# Side-chain edits to a minibinder against a Bacteroidales flavodoxin

The starting design was a 64-residue minibinder that rested its second and third helices, and the loop between them, on a flavodoxin from Bacteroidales. No binding was measured, and every structure and outcome described here was computed.

Target sequence: MKKIGIFYGSTTGTTLEVAQEIAKCLDVKPEDVHDVASVSPSSVAGYDMVILGASTWGAGDLQEDMATFIDGLQALDLENKEVAIFGCGDESMSDTFCNSVGEIYHRLHDTHAMFIAPFNNDGYNYQHSDSNVHGLIVGLCIDNVNHPEMTSDRVKKWCDVIKEEIV

Starting binder sequence: GPTKEEVDALQARVLAAIEARRDERGLRVFKRISEPWAGVEDTAEMRETQGRRFARLLEKVLAR

Co-folded model of the target and the binder:
Amino acid sequence: MKKIGIFYGSTTGTTLEVAQEIAKCLDVKPEDVHDVASVSPSSVAGYDMVILGASTWGAGDLQEDMATFIDGLQALDLENKEVAIFGCGDESMSDTFCNSVGEIYHRLHDTHAMFIAPFNNDGYNYQHSDSNVHGLIVGLCIDNVNHPEMTSDRVKKWCDVIKEEIV
Amino acid sequence: GPTKEEVDALQARVLAAIEARRDERGLRVFKRISEPWAGVEDTAEMRETQGRRFARLLEKVLAR
């Protein structure tokens, strides 16, 4: 059985809400859902799968607490870790939609993490997103600002993808 | 990192193992990995990502 840790960077609570919904879908206990502002990057060592999530801020910037946490992860060898990525954004910020997802992917690429659970951005309307890495959407993008009605279904479908890859 | 030819060969090997075992779950995962790949740019970064996912799937299919 794989042990799953969820690590989120949230300023306004939106990313925490998504992290909690993912935890519910995957039966992840509250003690395994971590605000990255409150734990060290070495905390990932206790998990077989790490789910990383952050909002996109400013001109496409990764949420500050997650950016600091990722700095610590970049120095690690994550070869035996499965990594899934999620992020929260706003499609009206149409040139930077959920860029946090792409930034997490790229900054951790050299750790040798096994990235899992690419997804889709069907139903969102934007001009550009760094979550699209060379044609692959490398994680789950959520827009609770403009499409709150889409969130629960998208989270459930993404968690179903993760459940199949756990085996 | 892997070449395109190496990733293609690994993909074919995974599908063959799935079919030999009639692994329905393996086939669903295989399609999820493979189908989005058709639109993905062929770069060393993406070949490495795709290769790791196919290698992992092969290990799981062979262990069943």

On binder helix 2, Arg28 and Arg32 formed salt bridges with target Glu164. The binder loop lay against target His134, Gly135 and Leu136. Binder helix 3 ran from target Tyr105 past Met114 to the chain's end, forming salt bridges with target Glu82 and Glu165. Each step was compared with the baseline, the best design up to that point.

## Step 1: p.Arg28Lys, p.Arg32Lys and p.Glu48Ser

Together, p.Arg28Lys, p.Arg32Lys and p.Glu48Ser were predicted to destabilize the complex, and were dropped. Both arginines had paired with target Glu164, whereas binder Glu48 only grazed target His109 and His112. Lysine keeps the charge but lacks arginine's broad hydrogen-bonding head. That may have mattered, but the variant could not be placed reliably and no edit was isolated.

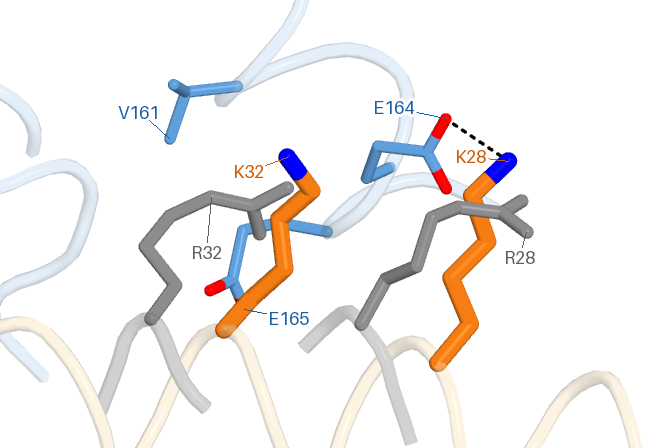
Binder edits p.Arg32Lys and p.Arg28Lys with target Val161, Glu164 and Glu165, showing old side chains in gray, new ones in orange and target residues in blue. Each close-up shows one of several predicted models, with close polar atoms joined by dashes; the text counts only contacts that most of the models share.

## Step 2: p.Glu45Arg

With p.Glu45Arg, the binder was predicted to bind more weakly, so the baseline stood. Glu45, on helix 3, had rested against target Tyr105 and His109. A longer, positive side chain may suit this histidine-rich surface poorly, although the variant's position was too uncertain to tell.

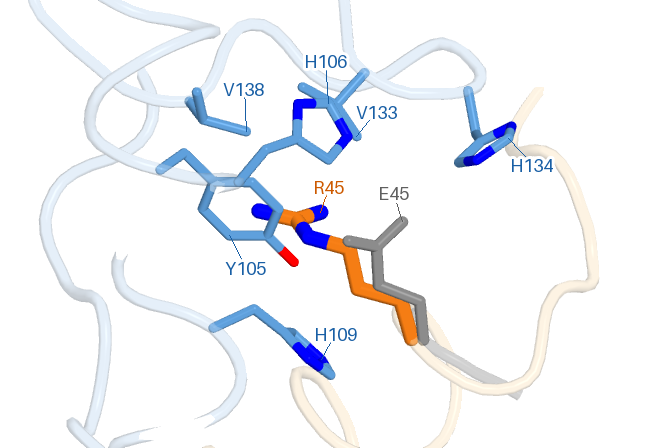
Edit p.Glu45Arg, laid onto the earlier design's pose, near target Tyr105, His106 and His109.

## Step 3: p.Arg28Asn, p.Val40Arg and p.Arg56Tyr

The combination of p.Arg28Asn, p.Val40Arg and p.Arg56Tyr was predicted to be deleterious and was not kept. It removed the charges that had paired with target Glu164 and Glu82, and put a charge where binder Val40 had met target Leu136. No dependable binding arrangement emerged, and any of these changes could have been responsible.

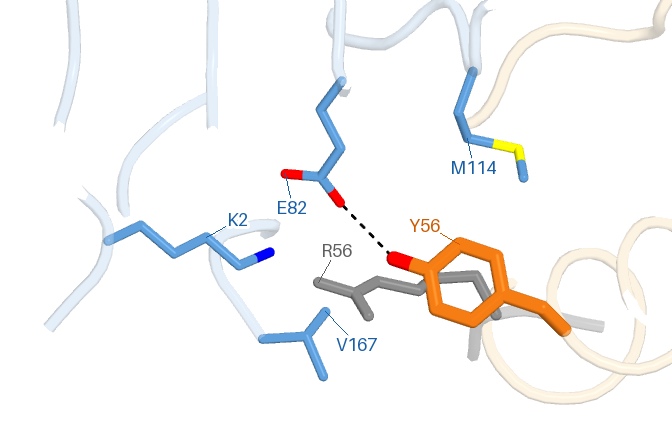
Edit p.Arg56Tyr with target Lys2, Glu82, Met114 and Val167.

## Step 4: p.Arg52Lys

The edit p.Arg52Lys was predicted to be neutral, leaving the baseline unchanged. On helix 3, Arg52 had leaned on target His112; the lysine hydrogen-bonded to that residue's backbone and touched target Met114. Either long, positive side chain apparently served here.

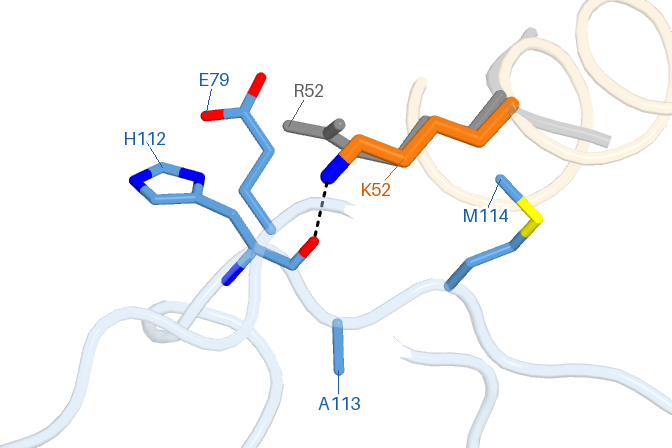
Edit p.Arg52Lys with target His112, Ala113 and Met114.

## Step 5: p.Lys60Phe

A binder carrying p.Lys60Phe was predicted to bind more weakly and was set aside. Lys60, late in helix 3, had sat near the like charge of target Lys2, but it also hydrogen-bonded to the backbone of target Ile166 and touched Val167. Phenylalanine's side chain cannot form that bond, a possible explanation, though the variant's placement was unreliable.

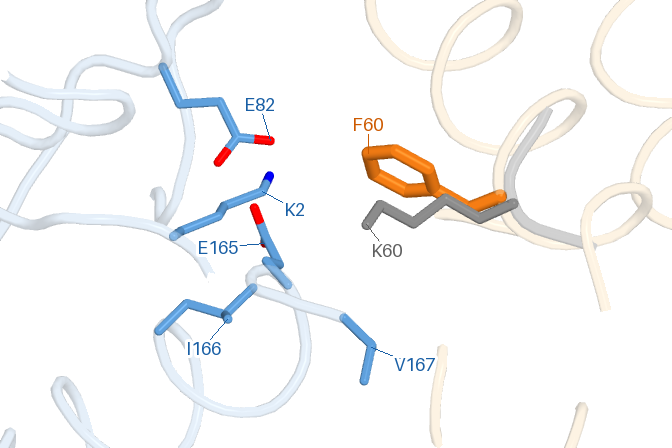
Edit p.Lys60Phe, laid onto the earlier design's pose, near target Lys2, Ile166 and Val167.

## Step 6: p.Thr49Tyr

Introducing p.Thr49Tyr was predicted to stabilize the complex greatly, and this design became the baseline. Thr49, on helix 3, had hydrogen-bonded to target Tyr105. The tyrosine instead packed against target Tyr105, Phe115 and Leu136. Its ring probably covered a hydrophobic patch that threonine was too short to fill.

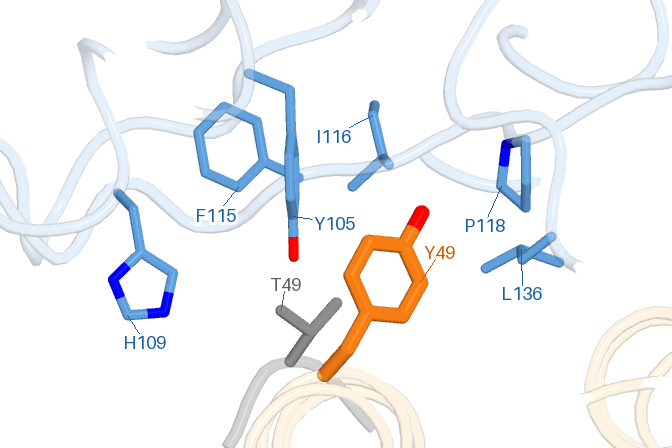
Edit p.Thr49Tyr with target Tyr105, Phe115 and Leu136.

## Step 7: p.Trp37Tyr, p.Thr43Ser and p.Tyr49Phe

Applied jointly, p.Trp37Tyr, p.Thr43Ser and p.Tyr49Phe were predicted to be deleterious, and none was retained. Binder Phe49 kept the tyrosine's packing and added target Pro118, while binder Ser43 still touched target His134. However, position 37 lost its faint contact with target Leu136, and binder Glu41 lost a hydrogen bond to His134. The cost could not be assigned to the missing hydroxyl at position 49.

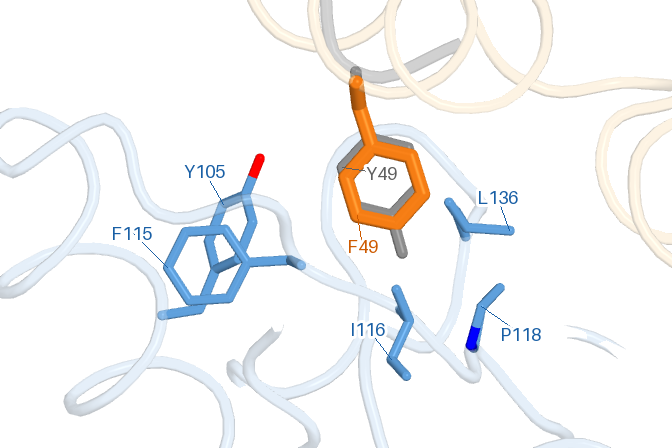
Edit p.Tyr49Phe with target Tyr105, Phe115, Pro118 and Leu136.

## Step 8: p.Leu10Ala, p.Val14Thr and p.Ala20Glu

With p.Leu10Ala, p.Val14Thr and p.Ala20Glu, the design was predicted to bind more tightly, and all three were carried forward. These helix 1 positions had no lasting target contact before or after. Elsewhere, binder Val29 and Arg32 engaged target Glu165, while helix 3 lost some packing, including that of Tyr49 on target Phe115. The helices may have settled differently, but the contacts did not clearly explain the gain.

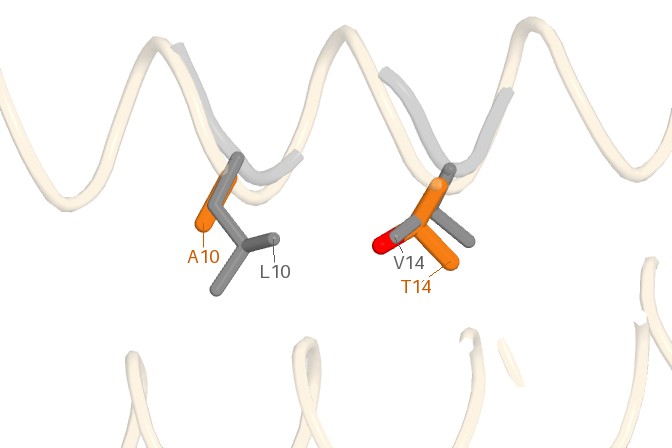
Edits p.Leu10Ala and p.Val14Thr, with no target residue near enough to be drawn.

## Step 9: p.Arg56Trp

The edit p.Arg56Trp was predicted to be beneficial and joined the baseline. On helix 3, Arg56 had formed a salt bridge with target Glu82 and touched Met114, but lay near the positive target Lys2. Tryptophan hydrogen-bonded to Glu82, kept the Met114 contact and extended to target Ile116 and Glu165. The indole plausibly offered a donor and a broad nonpolar face without charge repulsion, outweighing hydrogen bonds lost by binder Glu45 and Lys60.

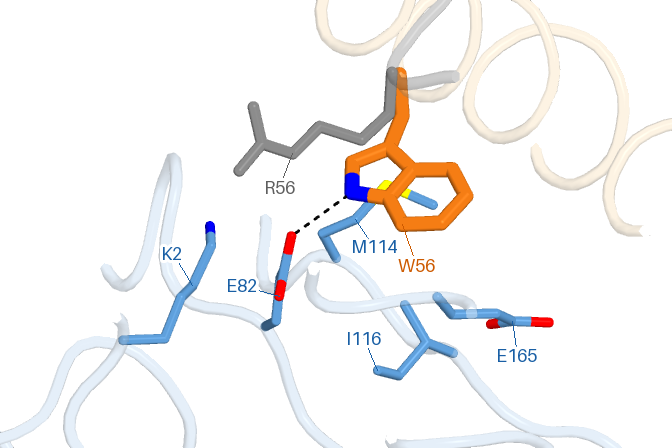
Edit p.Arg56Trp with target Lys2, Glu82, Met114, Ile116 and Glu165.

## Step 10: p.Arg28Lys

On its own, p.Arg28Lys was predicted to destabilize the complex severely and was rejected. Arg28 had both packed against target Glu164 and formed a salt bridge with it. Lysine held no persistent contact, and binder Arg25 also stopped packing on Glu164. Positive charge alone seemed insufficient; arginine's reach and flat guanidinium group probably mattered.

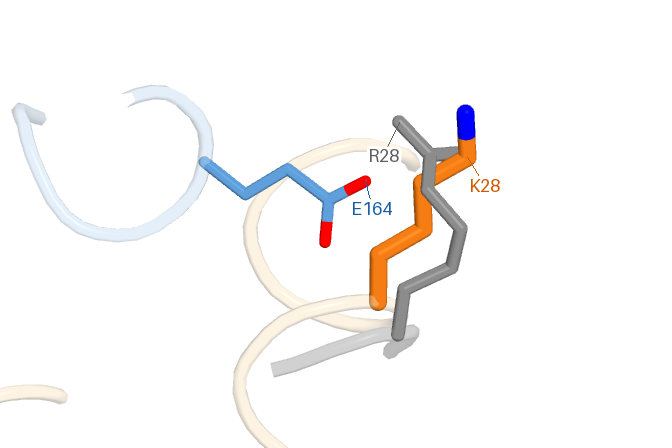
Edit p.Arg28Lys with target Glu164.

## Step 11: p.Tyr49Met

The p.Tyr49Met variant was predicted to bind much more weakly, so tyrosine stayed. Methionine touched the same target residues, Tyr105 and Leu136, while binder Glu45 traded its hydrogen bond from target His106 to Tyr105. The contacts alone did not account for so large a loss. A flexible chain may cover this patch less well than a rigid ring.

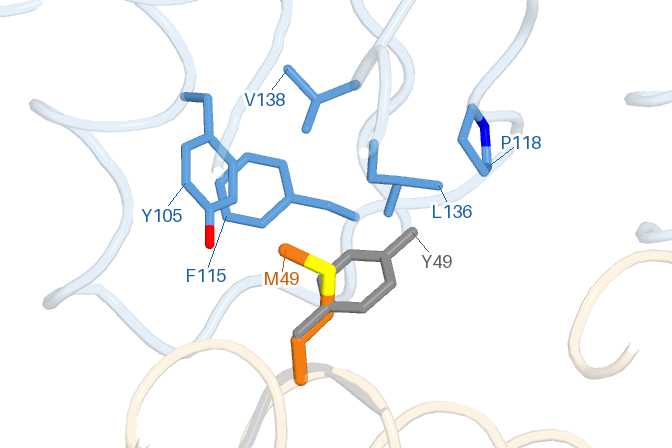
Edit p.Tyr49Met with target Tyr105, Phe115, Pro118 and Leu136.

## Step 12: p.Met46Asn

Making p.Met46Asn was predicted to be strongly deleterious, and the baseline was retained. Met46, early in helix 3, had nestled against target Val133, His134 and Leu136, whereas asparagine merely brushed His134. The amide was probably too short and polar for this largely nonpolar loop surface.

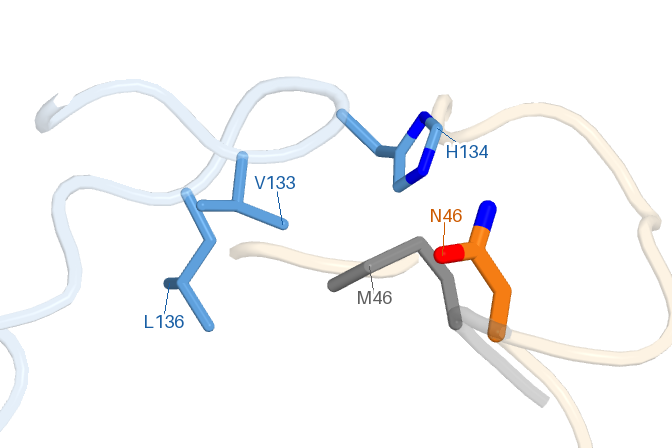
Edit p.Met46Asn with target Val133, His134 and Leu136.

## Step 13: p.Met46Ala

For p.Met46Ala, binding was predicted to be far weaker, and methionine remained. Alanine reached none of methionine's partners. Despite new contacts elsewhere, binder Val40 left target Leu136, binder Glu41 lost a hydrogen bond to target His134, and binder Tyr49 left target Tyr105. Taken with the asparagine result, this suggested that position 46 needed length as well as nonpolar character.

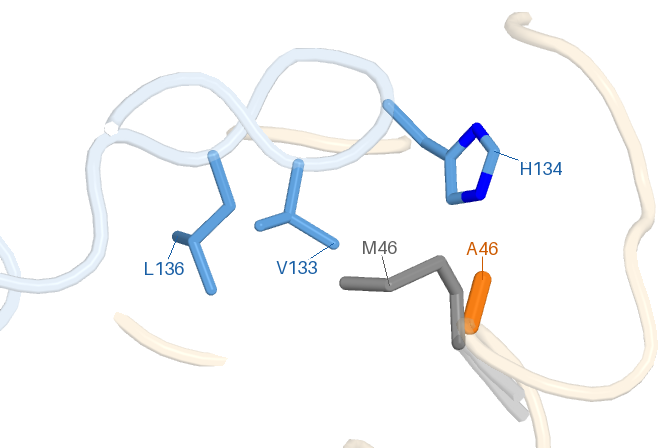
Edit p.Met46Ala with target Val133, His134 and Leu136.

## Step 14: p.Gly1Pro, p.Lys4Arg and p.Arg22Gly

Collectively, p.Gly1Pro, p.Lys4Arg and p.Arg22Gly were predicted to destabilize the complex and were discarded. These positions, at the binder's amino terminus, in helix 1 and in the following loop, had no regular target contact in either design. Binder Glu45 gained a hydrogen bond to target Tyr105, which left the decline unexplained.

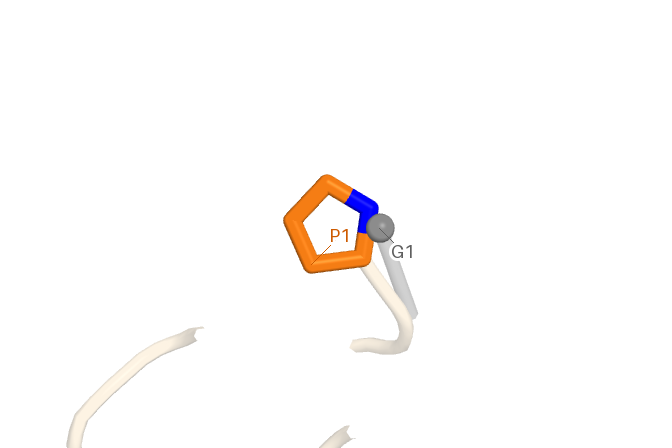
Edit p.Gly1Pro, with no target residue near enough to be drawn.

## Step 15: p.Arg32Ser, p.Glu41Gln and p.Tyr49Gly

The design bearing p.Arg32Ser, p.Glu41Gln and p.Tyr49Gly was predicted to bind much more weakly and was not adopted. Binder Ser32 still touched target Val161 but lacked the salt bridges to target Glu164 and Glu165. Binder Gly49, which could also loosen its helix, gave up the packing on target Tyr105 and Leu136. Binder Gln41 preserved the bonds to target His134, so the other two edits were likelier causes.

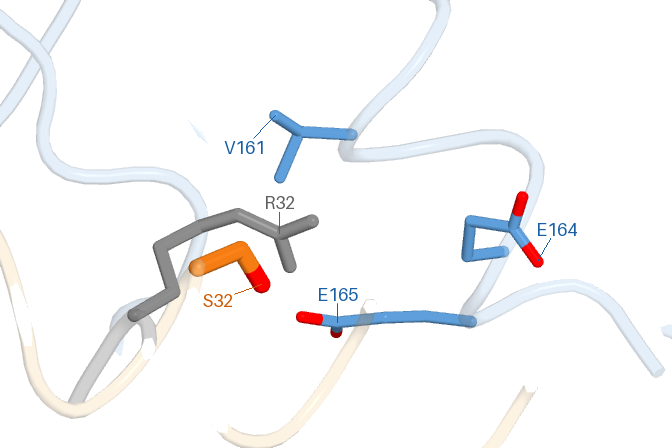
Edit p.Arg32Ser with target Val161, Glu164 and Glu165.

## Step 16: p.Arg28Gln

The edit p.Arg28Gln was predicted to be highly deleterious, and arginine was kept. Glutamine did not maintain contact with target Glu164, and binder Val29 lost that partner too, while binder Trp56 left target Ile116. As with lysine, the result suggested that the guanidinium–carboxylate pairing helped hold helix 2 in place.

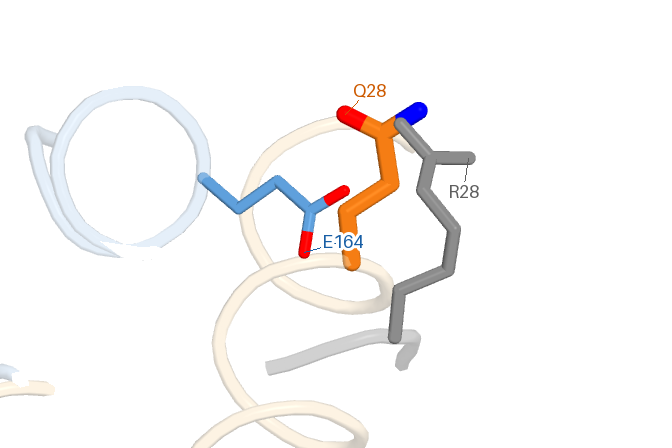
Edit p.Arg28Gln with target Glu164.

## Step 17: p.Arg25Gly, p.Met46Ser and p.Tyr49Val

In combination, p.Arg25Gly, p.Met46Ser and p.Tyr49Val were predicted to destabilize the complex greatly, so the baseline held. Arg25 had lain against target Glu164 and Val167, and Met46 and Tyr49 had covered the surface around target Leu136. All three side chains shrank, probably sacrificing packing, but the variant had no trustworthy placement and their effects could not be separated.

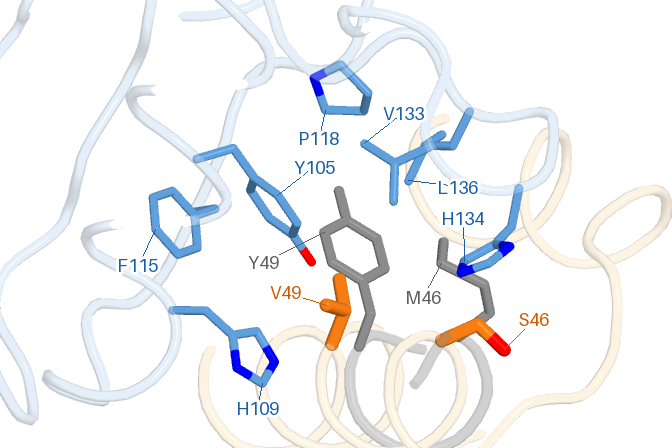
Edits p.Tyr49Val and p.Met46Ser with target Tyr105, Val133, His134 and Leu136.

## The final design and the target's preferences

The best design came from step 9 and carried p.Leu10Ala, p.Val14Thr, p.Ala20Glu, p.Thr49Tyr and p.Arg56Trp. It was predicted to bind far more tightly than the start, with a confidently modelled interface.

Final binder sequence: GPTKEEVDAAQARTLAAIEERRDERGLRVFKRISEPWAGVEDTAEMREYQGRRFAWLLEKVLAR

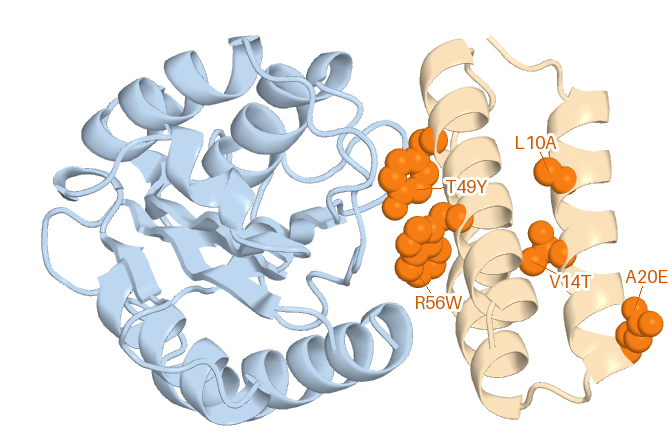
The final complex, with the target in pale blue, the binder in pale orange and side chains that differ from the start as orange spheres.

The predictions favored large side chains over the target's nonpolar patches: tyrosine at binder position 49 against target Tyr105 and Leu136, and methionine at 46 against target Val133, His134 and Leu136. At binder position 56 they favored tryptophan, which covered target Met114 and Ile116 while hydrogen-bonding to Glu82.

On the acidic target helix bearing Glu164 and Glu165, they favored arginine at binder position 28 and probably at 32, which was never edited alone. Binder Glu41 held target His134 through its backbone and side chain, and position 52 accepted arginine or lysine in the starting design.

The predictions argued against lysine or glutamine at binder position 28, short side chains at 46, methionine or threonine at 49 and, with less structural certainty, arginine at 45 or phenylalanine at 60.